Q: An isoleucine sits in a loop among glutamates on the target, a lipoyl-binding domain-containing protein from Lactobacillales.

The target's sequence is: MQKEVLFPKLSEKIENGVVISLRKEIGEEIHKGEVLYEVETDKAVHEIESTDCGTVLEFKVEEGDTVTVGDVIGTIDEDGVDKNGCKN

The starting design, a 90-residue minibinder, is: DLEEFLEEFRRQYRRGQRIRRRNLRGFLSPRTLRDVLRQNREIYERGVREFYRLAEEVRDLSPQERRRRYRRHLWQARREMRRVTRRALQ

The two are predicted to dock like this:
């Protein structure tokens, strides 16, 4: 089962940011609480943690791109890892 | 400066190839996986040559500007690697 990851609303005043780091490779497993990517807003860097476990299948954004709240960042396949310690 | 970014590029490349080789065989045929790994190697080798060329182009820029140029190049090479891998998964 594949799940889209969206750029979240970080605060009432933040509508967009610049992606400065994609912390996972395509094909890499990610667990809840691991940093998936970093976004720079105004003068602060935000480390965005995954709320899901799975395999990263796609990034729809690149480092250097501007992203807006609600944009799809990428997709995670939850089927490959939900039995082996990704249930946290 | 240049050496710092080259080492980071190499580390990211080696890590990425290990992950792709290990994890994508469940998604890609052996032939397609071999092609993806080859293309990523070619991107890496080209990226290294471009780092050396870039170093000559930026030698008179401030340290901060040089680092920004190196970082942008690193991002562009990684973007190309992701595009090759994503295309194979379609």
């Amino acid at each position: 089962m594949q799940k889209e990851v969206l750029f979240p609303k970080l605060s009432e005043k933040i509508e967009n940011g610049v992606v400065i780091s994609l912390r996972k490779e395509i094909g890499e497993e990610i667990h809840k609480g691991e940093v998936l990517y970093e976004v720079e807003t105004d003068k602060a860097v935000h480390e965005i943690e995954s709320t899901d476990c799975g395999t990263v299948l796609e990034f729809k954004v690149e480092e250097g791109d501007t992203v807006t709240v609600g944009d799809v960042i990428g997709t995670i396949d939850e089927d490959g890892v939900d039995k082996n310690g990704c249930k946290n | 400066d240049l050496e710092e970014f080259l080492e980071e590029f190499r580390r990211q490349y080696r890590r990425g190839q290990r992950i792709r080789r290990r994890n994508l065989r469940g998604f890609l045929s052996p032939r397609t996986l071999r092609d993806v790994l080859r293309q990523n190697r070619e991107i890496y080798e080209r990226g290294v040559r471009e780092f050396y060329r870039l170093a000559e182009e930026v030698r008179d820029l401030s340290p901060q500007e040089r680092r920004r140029r190196y970082r942008r190049h690193l991002w562009q090479a990684r973007r190309e690697m992701r595009r090759v891998t994503r295309r194979a998964l379609q």

How do they meet?

A: That isoleucine, target Ile26, lies against Arg82 and Thr85 of the binder's third helix. The binder's first helix runs past target Glu25, Gly27 and Glu28, and arginines on both helices pair with target glutamates. All structures and binding changes here come from computation, not from bench measurements.

Q: Relative to the starting design, would the binder swap Asn40His be expected to raise or lower binding?

A: Raise it, most likely. Position 40, in the second helix, makes no lasting contact with the target as either residue, so the contacts don't explain the gain. This mutant becomes the incumbent, the design to build on and compare against.

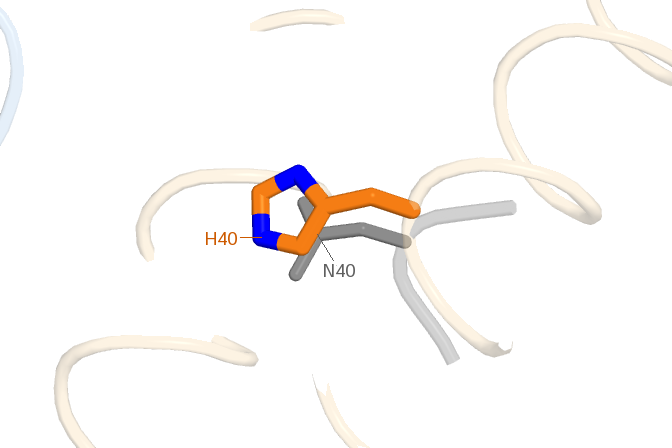
Asn40His, with no target residue near enough to draw; close-ups show the old side chain in gray, the new in orange and target residues in blue. Dashes in these pictures mark polar contacts in a single prediction; the text counts only contacts that most of the models share.

Q: How's binding affected by Gly16Ala?

A: Very negatively, the prediction says. Binder Gly16 only grazes target Glu25, and with alanine there is no reliable placement of the binder. Perhaps the first helix lies too close to the target here to admit a methyl group.

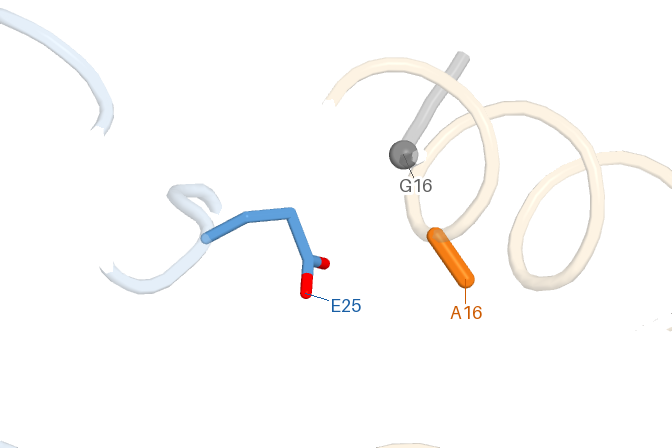
Gly16Ala, shown with target Glu25.

Q: What's your best estimate: does Arg78Asn strengthen, weaken or preserve binding?

A: Weakens it, by this estimate. Binder Arg78 forms salt bridges with target Glu25 and Glu63 and hydrogen-bonds to the backbone of target Leu22. Asparagine manages only a hydrogen bond to Glu63, probably lacking the reach and charge to span the site.

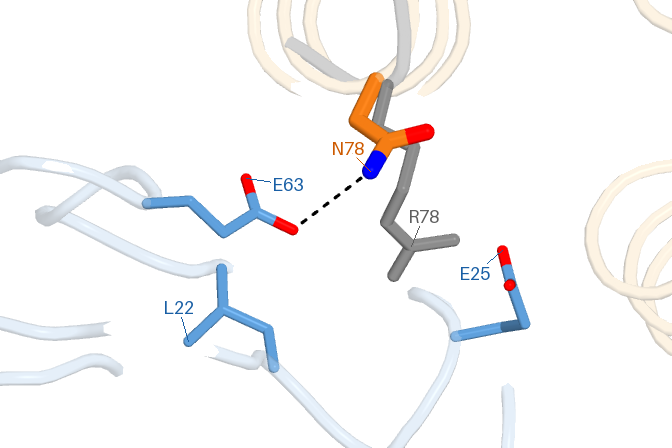
Arg78Asn, with target Leu22, Glu25 and Glu63.

Q: Is the Ile19Thr mutant going to bind worse?

A: Yes, it is predicted to be far worse. Binder Ile19 rests against target Glu25 and Glu28, while the mutant yields no trustworthy complex. Glutamates have nonpolar stems, which isoleucine may cover better than the smaller, polar threonine.

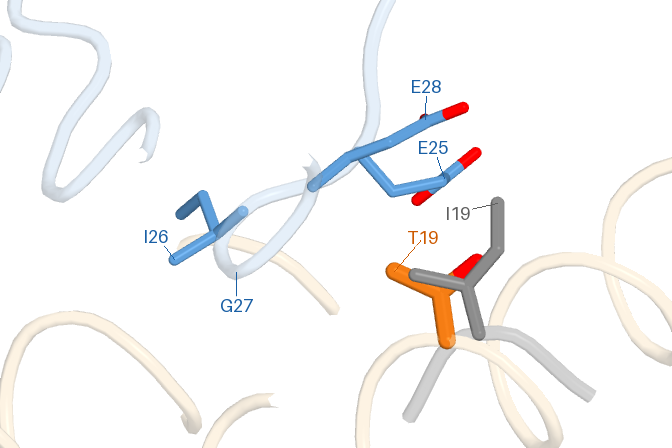
Ile19Thr, beside the target stretch from Glu25 to Glu28.

Q: Evaluate Phe27Tyr: better binder, worse binder, or equivalent?

A: A better binder, as modelled. Binder Phe27 leans on target Leu57. Tyrosine keeps that contact, also meets target Thr55 and hydrogen-bonds to target Asp77, while binder Leu24 settles against target Gly27. The hydroxyl seems to add a polar anchor without sacrificing the ring's packing. The swap joins Asn40His in the incumbent.

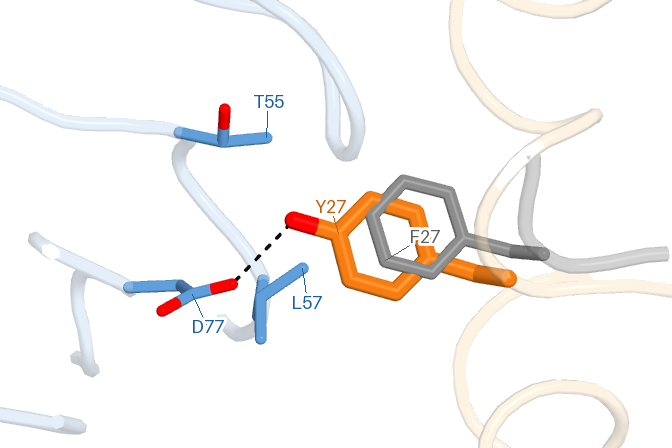
Phe27Tyr, with target Thr55, Leu57 and Asp77.

Q: Compare Leu89Thr with the incumbent: which binds more tightly?

A: The incumbent, by a wide predicted margin. Binder Leu89 just brushes target Ile26 and Leu57. Threonine loses that touch, although binder Asn23 gains packing against target Gly27. Such light contacts hardly explain so large a drop; leucine may also steady the end of the third helix.

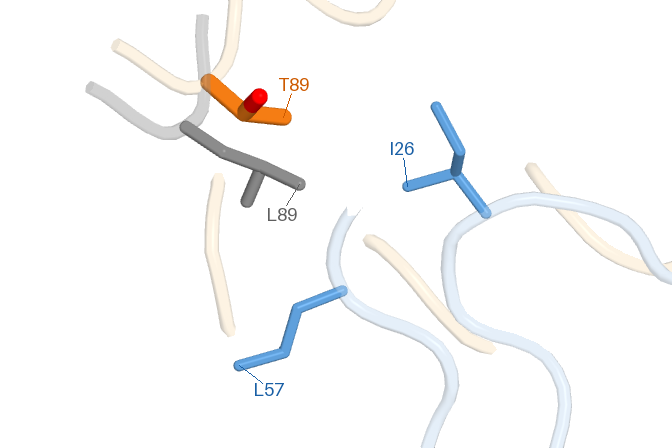
Leu89Thr, near target Ile26 and Leu57.

Q: Would Arg15Met be expected to raise or lower binding relative to the incumbent?

A: Lower it sharply, most likely. Binder Arg15 makes a salt bridge with target Glu28, despite lying near the like charge of target Lys24. Methionine holds no stable contact, suggesting that the bridge is worth more than relief from the repulsion.

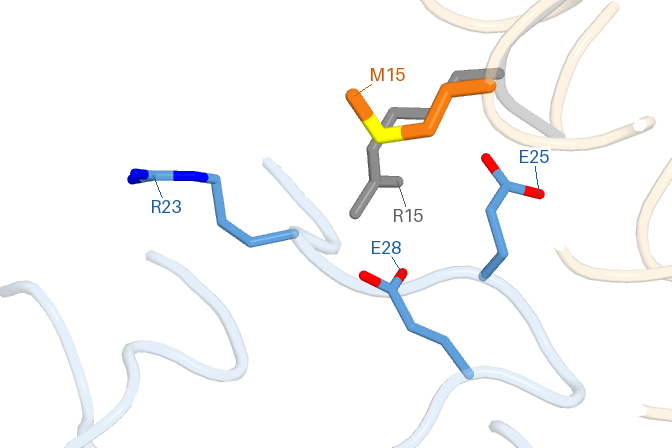
Arg15Met, with target Arg23, Glu25 and Glu28.

Q: What does Arg82Ser do to binding?

A: It is predicted to harm it badly. Binder Arg82 lies against target Leu22 and Ile26 and pairs with target Glu62 and Glu63. With serine, no convincing bound arrangement emerges. Arginine's long stem and broad, charged tip appear to suit this partly greasy, partly acidic patch.

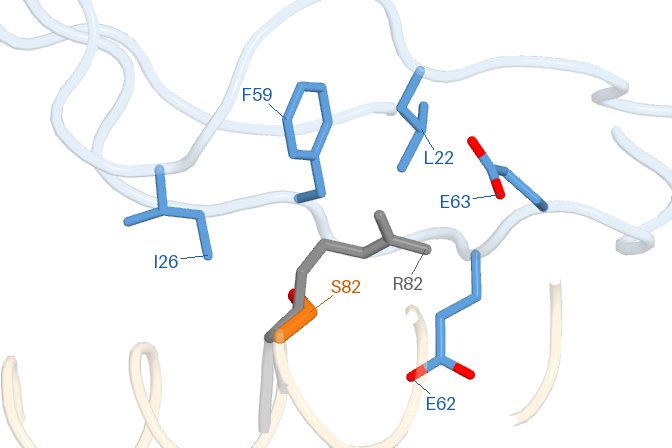
Arg82Ser, among target Leu22, Ile26, Phe59, Glu62 and Glu63.

Q: Would you estimate that Leu89Gly strengthens, weakens or preserves binding?

A: Weakens it greatly, by this estimate. As with threonine, the faint contact with target Ile26 and Leu57 disappears and binder Asn23 packs against target Gly27. Both replacements favor helices less than leucine does and are less hydrophobic, so either property could matter.

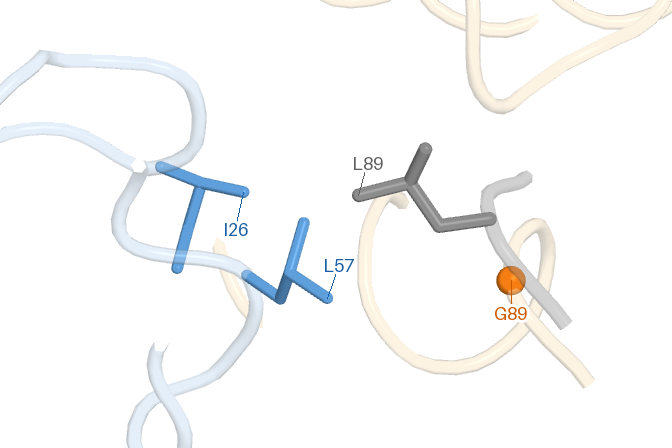
Leu89Gly, near target Ile26 and Leu57.

Q: Will Ile19Tyr bind the target worse?

A: Yes, much worse in the prediction. Tyrosine still lies against target Glu28 but gives up isoleucine's contact with target Glu25. Extra bulk is apparently no substitute for the right shape.

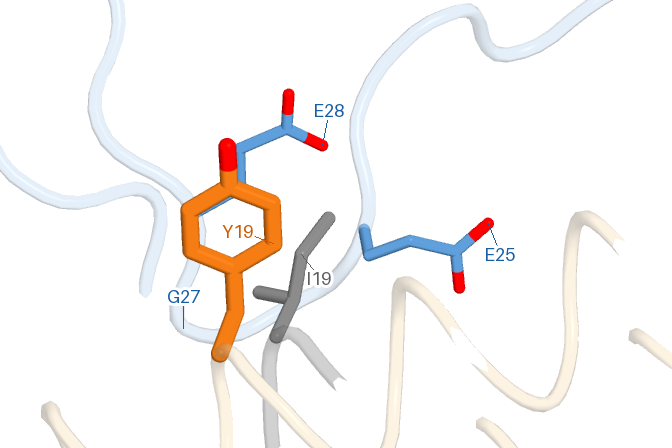
Ile19Tyr, with target Glu25, Gly27 and Glu28.

Q: How do you rate Ile19Arg: better, worse or equivalent?

A: A far worse binder, as computed. Isoleucine's packing against target Glu25 and Glu28 gives way to a complex too uncertain to interpret. A positive charge looks attractive beside glutamates, but this spot seems to need compact packing more.

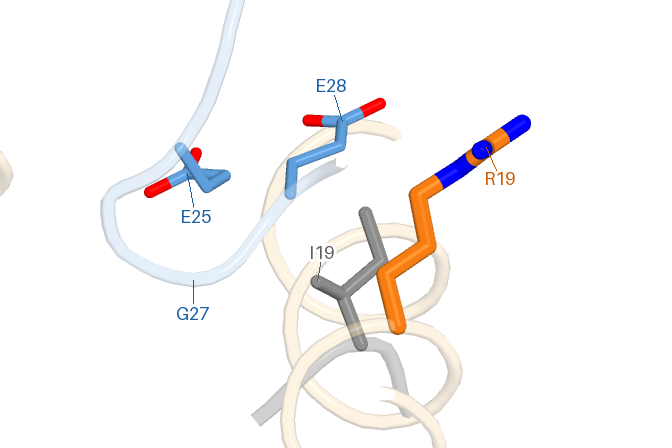
Ile19Arg, with target Glu25, Gly27 and Glu28.

Q: Which holds the target more tightly, Leu24Ala or the incumbent?

A: The incumbent is expected to. Binder Leu24 covers target Gly27, where the lack of a side chain leaves the backbone accessible. Alanine seems too short to reach it. Binder Trp75 gains a hydrogen bond to the backbone of target Ile20, but the mutant still falls behind.

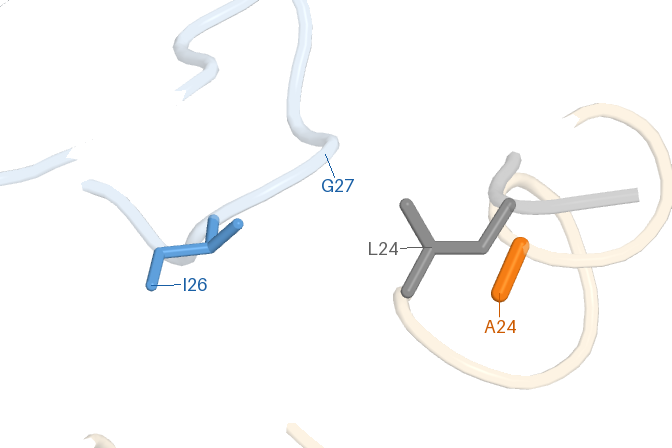
Leu24Ala, beside target Ile26 and Gly27.

Q: Should Ile19Lys raise or lower binding against the incumbent?

A: Lower it a great deal, by the prediction. Lysine keeps the packing against target Glu28, loses target Glu25 and forms no salt bridge, though binder Arg15 picks up a hydrogen bond to the backbone of target Arg23. Polar, aromatic and basic replacements all fall short, pointing to isoleucine's particular nonpolar fit.

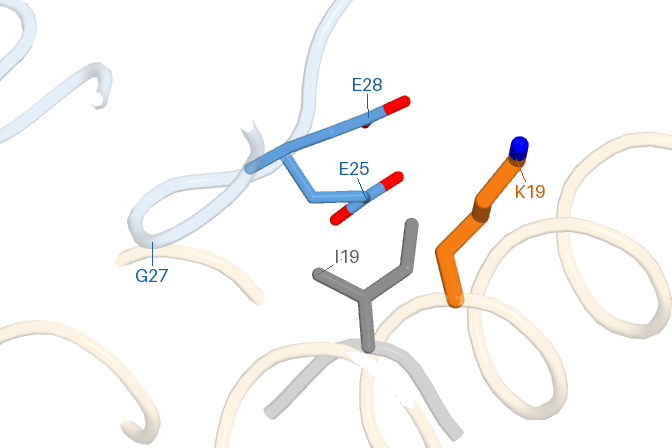
Ile19Lys, with target Glu25, Gly27 and Glu28.

Q: How does Trp75Val affect binding?

A: Negatively, as modelled. Binder Trp75 spreads across target Ile20, Glu63 and Gly64, whereas valine reaches only Glu63. Binder Arg78 also loses its salt bridge to target Glu25, so the large ring may both cover surface and help position its neighbor.

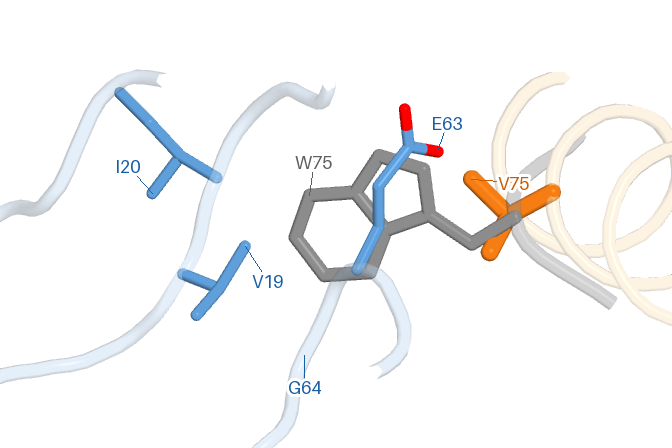
Trp75Val, with target Val19, Ile20, Glu63 and Gly64.

Q: By your estimate, is binding strengthened, weakened or preserved with Arg82Lys?

A: Severely weakened, by this estimate. Lysine keeps the charge, yet the binder can no longer be placed with any certainty. Engaging target Glu62 and Glu63 while lying against target Leu22 and Ile26 probably takes arginine's flat guanidinium group and longer reach.

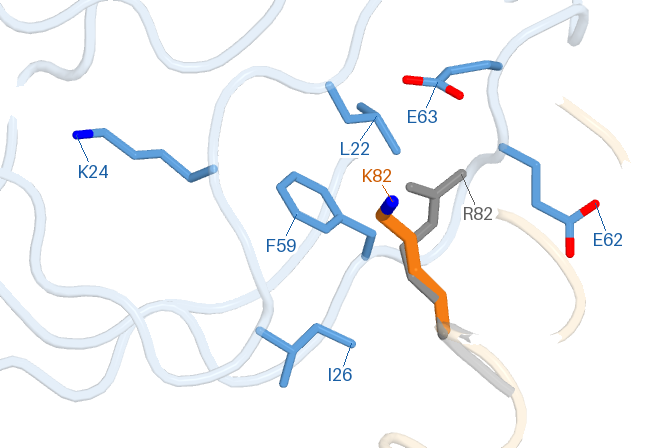
Arg82Lys, among target Leu22, Lys24, Ile26, Phe59, Glu62 and Glu63.

Q: Is Arg22Asn going to bind worse?

A: No, about equally, according to the prediction. Neither residue at this first-helix position keeps in touch with the target, so there seems little to lose or gain. The swap isn't carried forward.

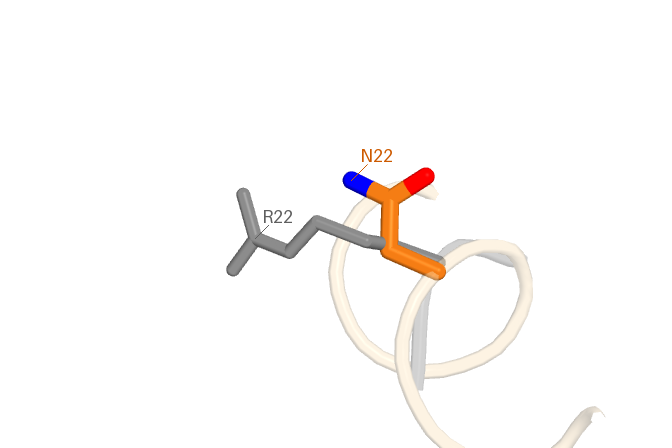
Arg22Asn, with no target residue close enough to be drawn.

Q: Does Arg20Gln make a better, worse or equivalent binder?

A: Equivalent, as computed. Binder Arg20's salt bridge with target Glu25 is exchanged for a hydrogen bond to the backbone of target Ile26, and binder Asn23 gains packing against target Gly27. These changes may offset each other. The incumbent keeps its arginine.

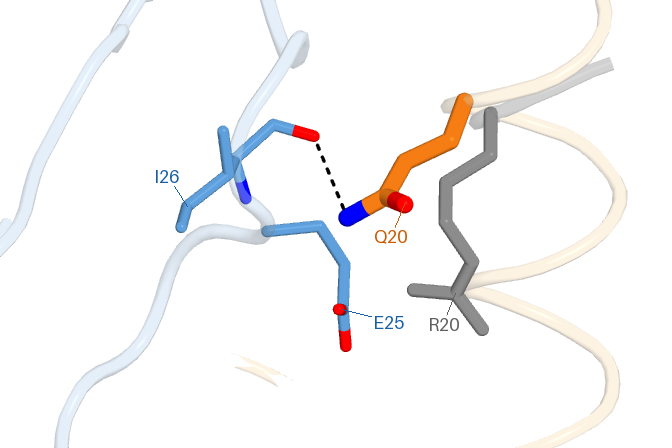
Arg20Gln, beside target Glu25 and Ile26.

Q: Between Gly26Arg and the incumbent, which binds more tightly?

A: The mutant is predicted to. Binder Gly26, in the first helix, has no persistent target contact. Arginine hydrogen-bonds to the backbone of target Asp79 and Gly80 and rests against Gly80, apparently extending the interface to a loop that glycine cannot reach. The swap is kept.

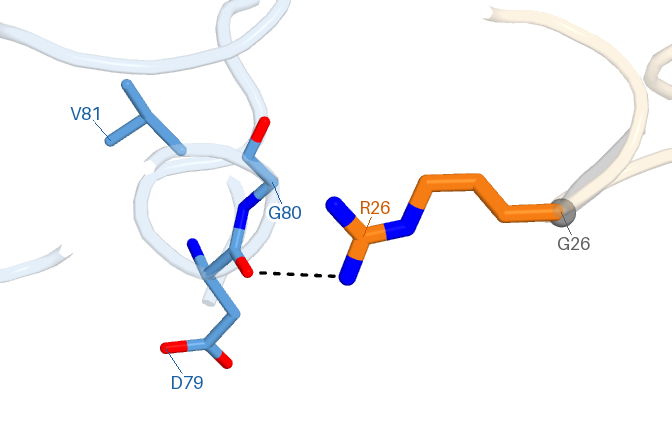
Gly26Arg, with target Asp79, Gly80 and Val81.

Q: Which design comes out best overall?

A: Gly26Arg/Phe27Tyr/Asn40His. It is predicted to bind far better than the starting design, and its interface is modelled with confidence.

Its sequence is: DLEEFLEEFRRQYRRGQRIRRRNLRRYLSPRTLRDVLRQHREIYERGVREFYRLAEEVRDLSPQERRRRYRRHLWQARREMRRVTRRALQ

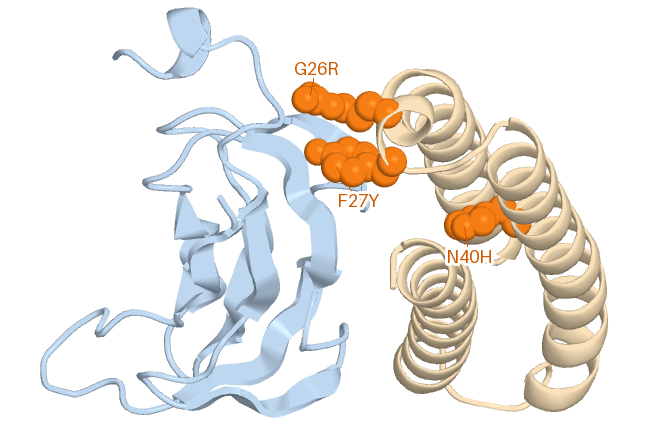
The whole final complex, with the target pale blue, the binder pale orange, and binder Arg26, Tyr27 and His40 as orange spheres.

Q: So what does this target want from a binder?

A: The predictions favor arginines placed to meet its glutamates, supported by closely fitted nonpolar side chains. On the binder's third helix, that means Arg78 and Arg82 at the acidic patch, a broad ring at Trp75, and Leu89, whose value its contacts don't fully explain. On the first helix, they favor Arg15 for target Glu28, tiny Gly16, branched Ile19 against the glutamates, and Leu24 over target Gly27. Binder Arg26 and Tyr27 add hydrogen bonds along the target's Asp77 to Gly80 stretch. Binder His40 is favored for no visible reason, while position 20 tolerates glutamine and position 22 asparagine.

The predictions disfavor enlarging binder Gly16, shrinking the side chains that carry the packing, and treating lysine as a stand-in for Arg82. They also warn against adding positive charge just because glutamates are near: at binder position 19, the nonpolar isoleucine does far better than either lysine or arginine.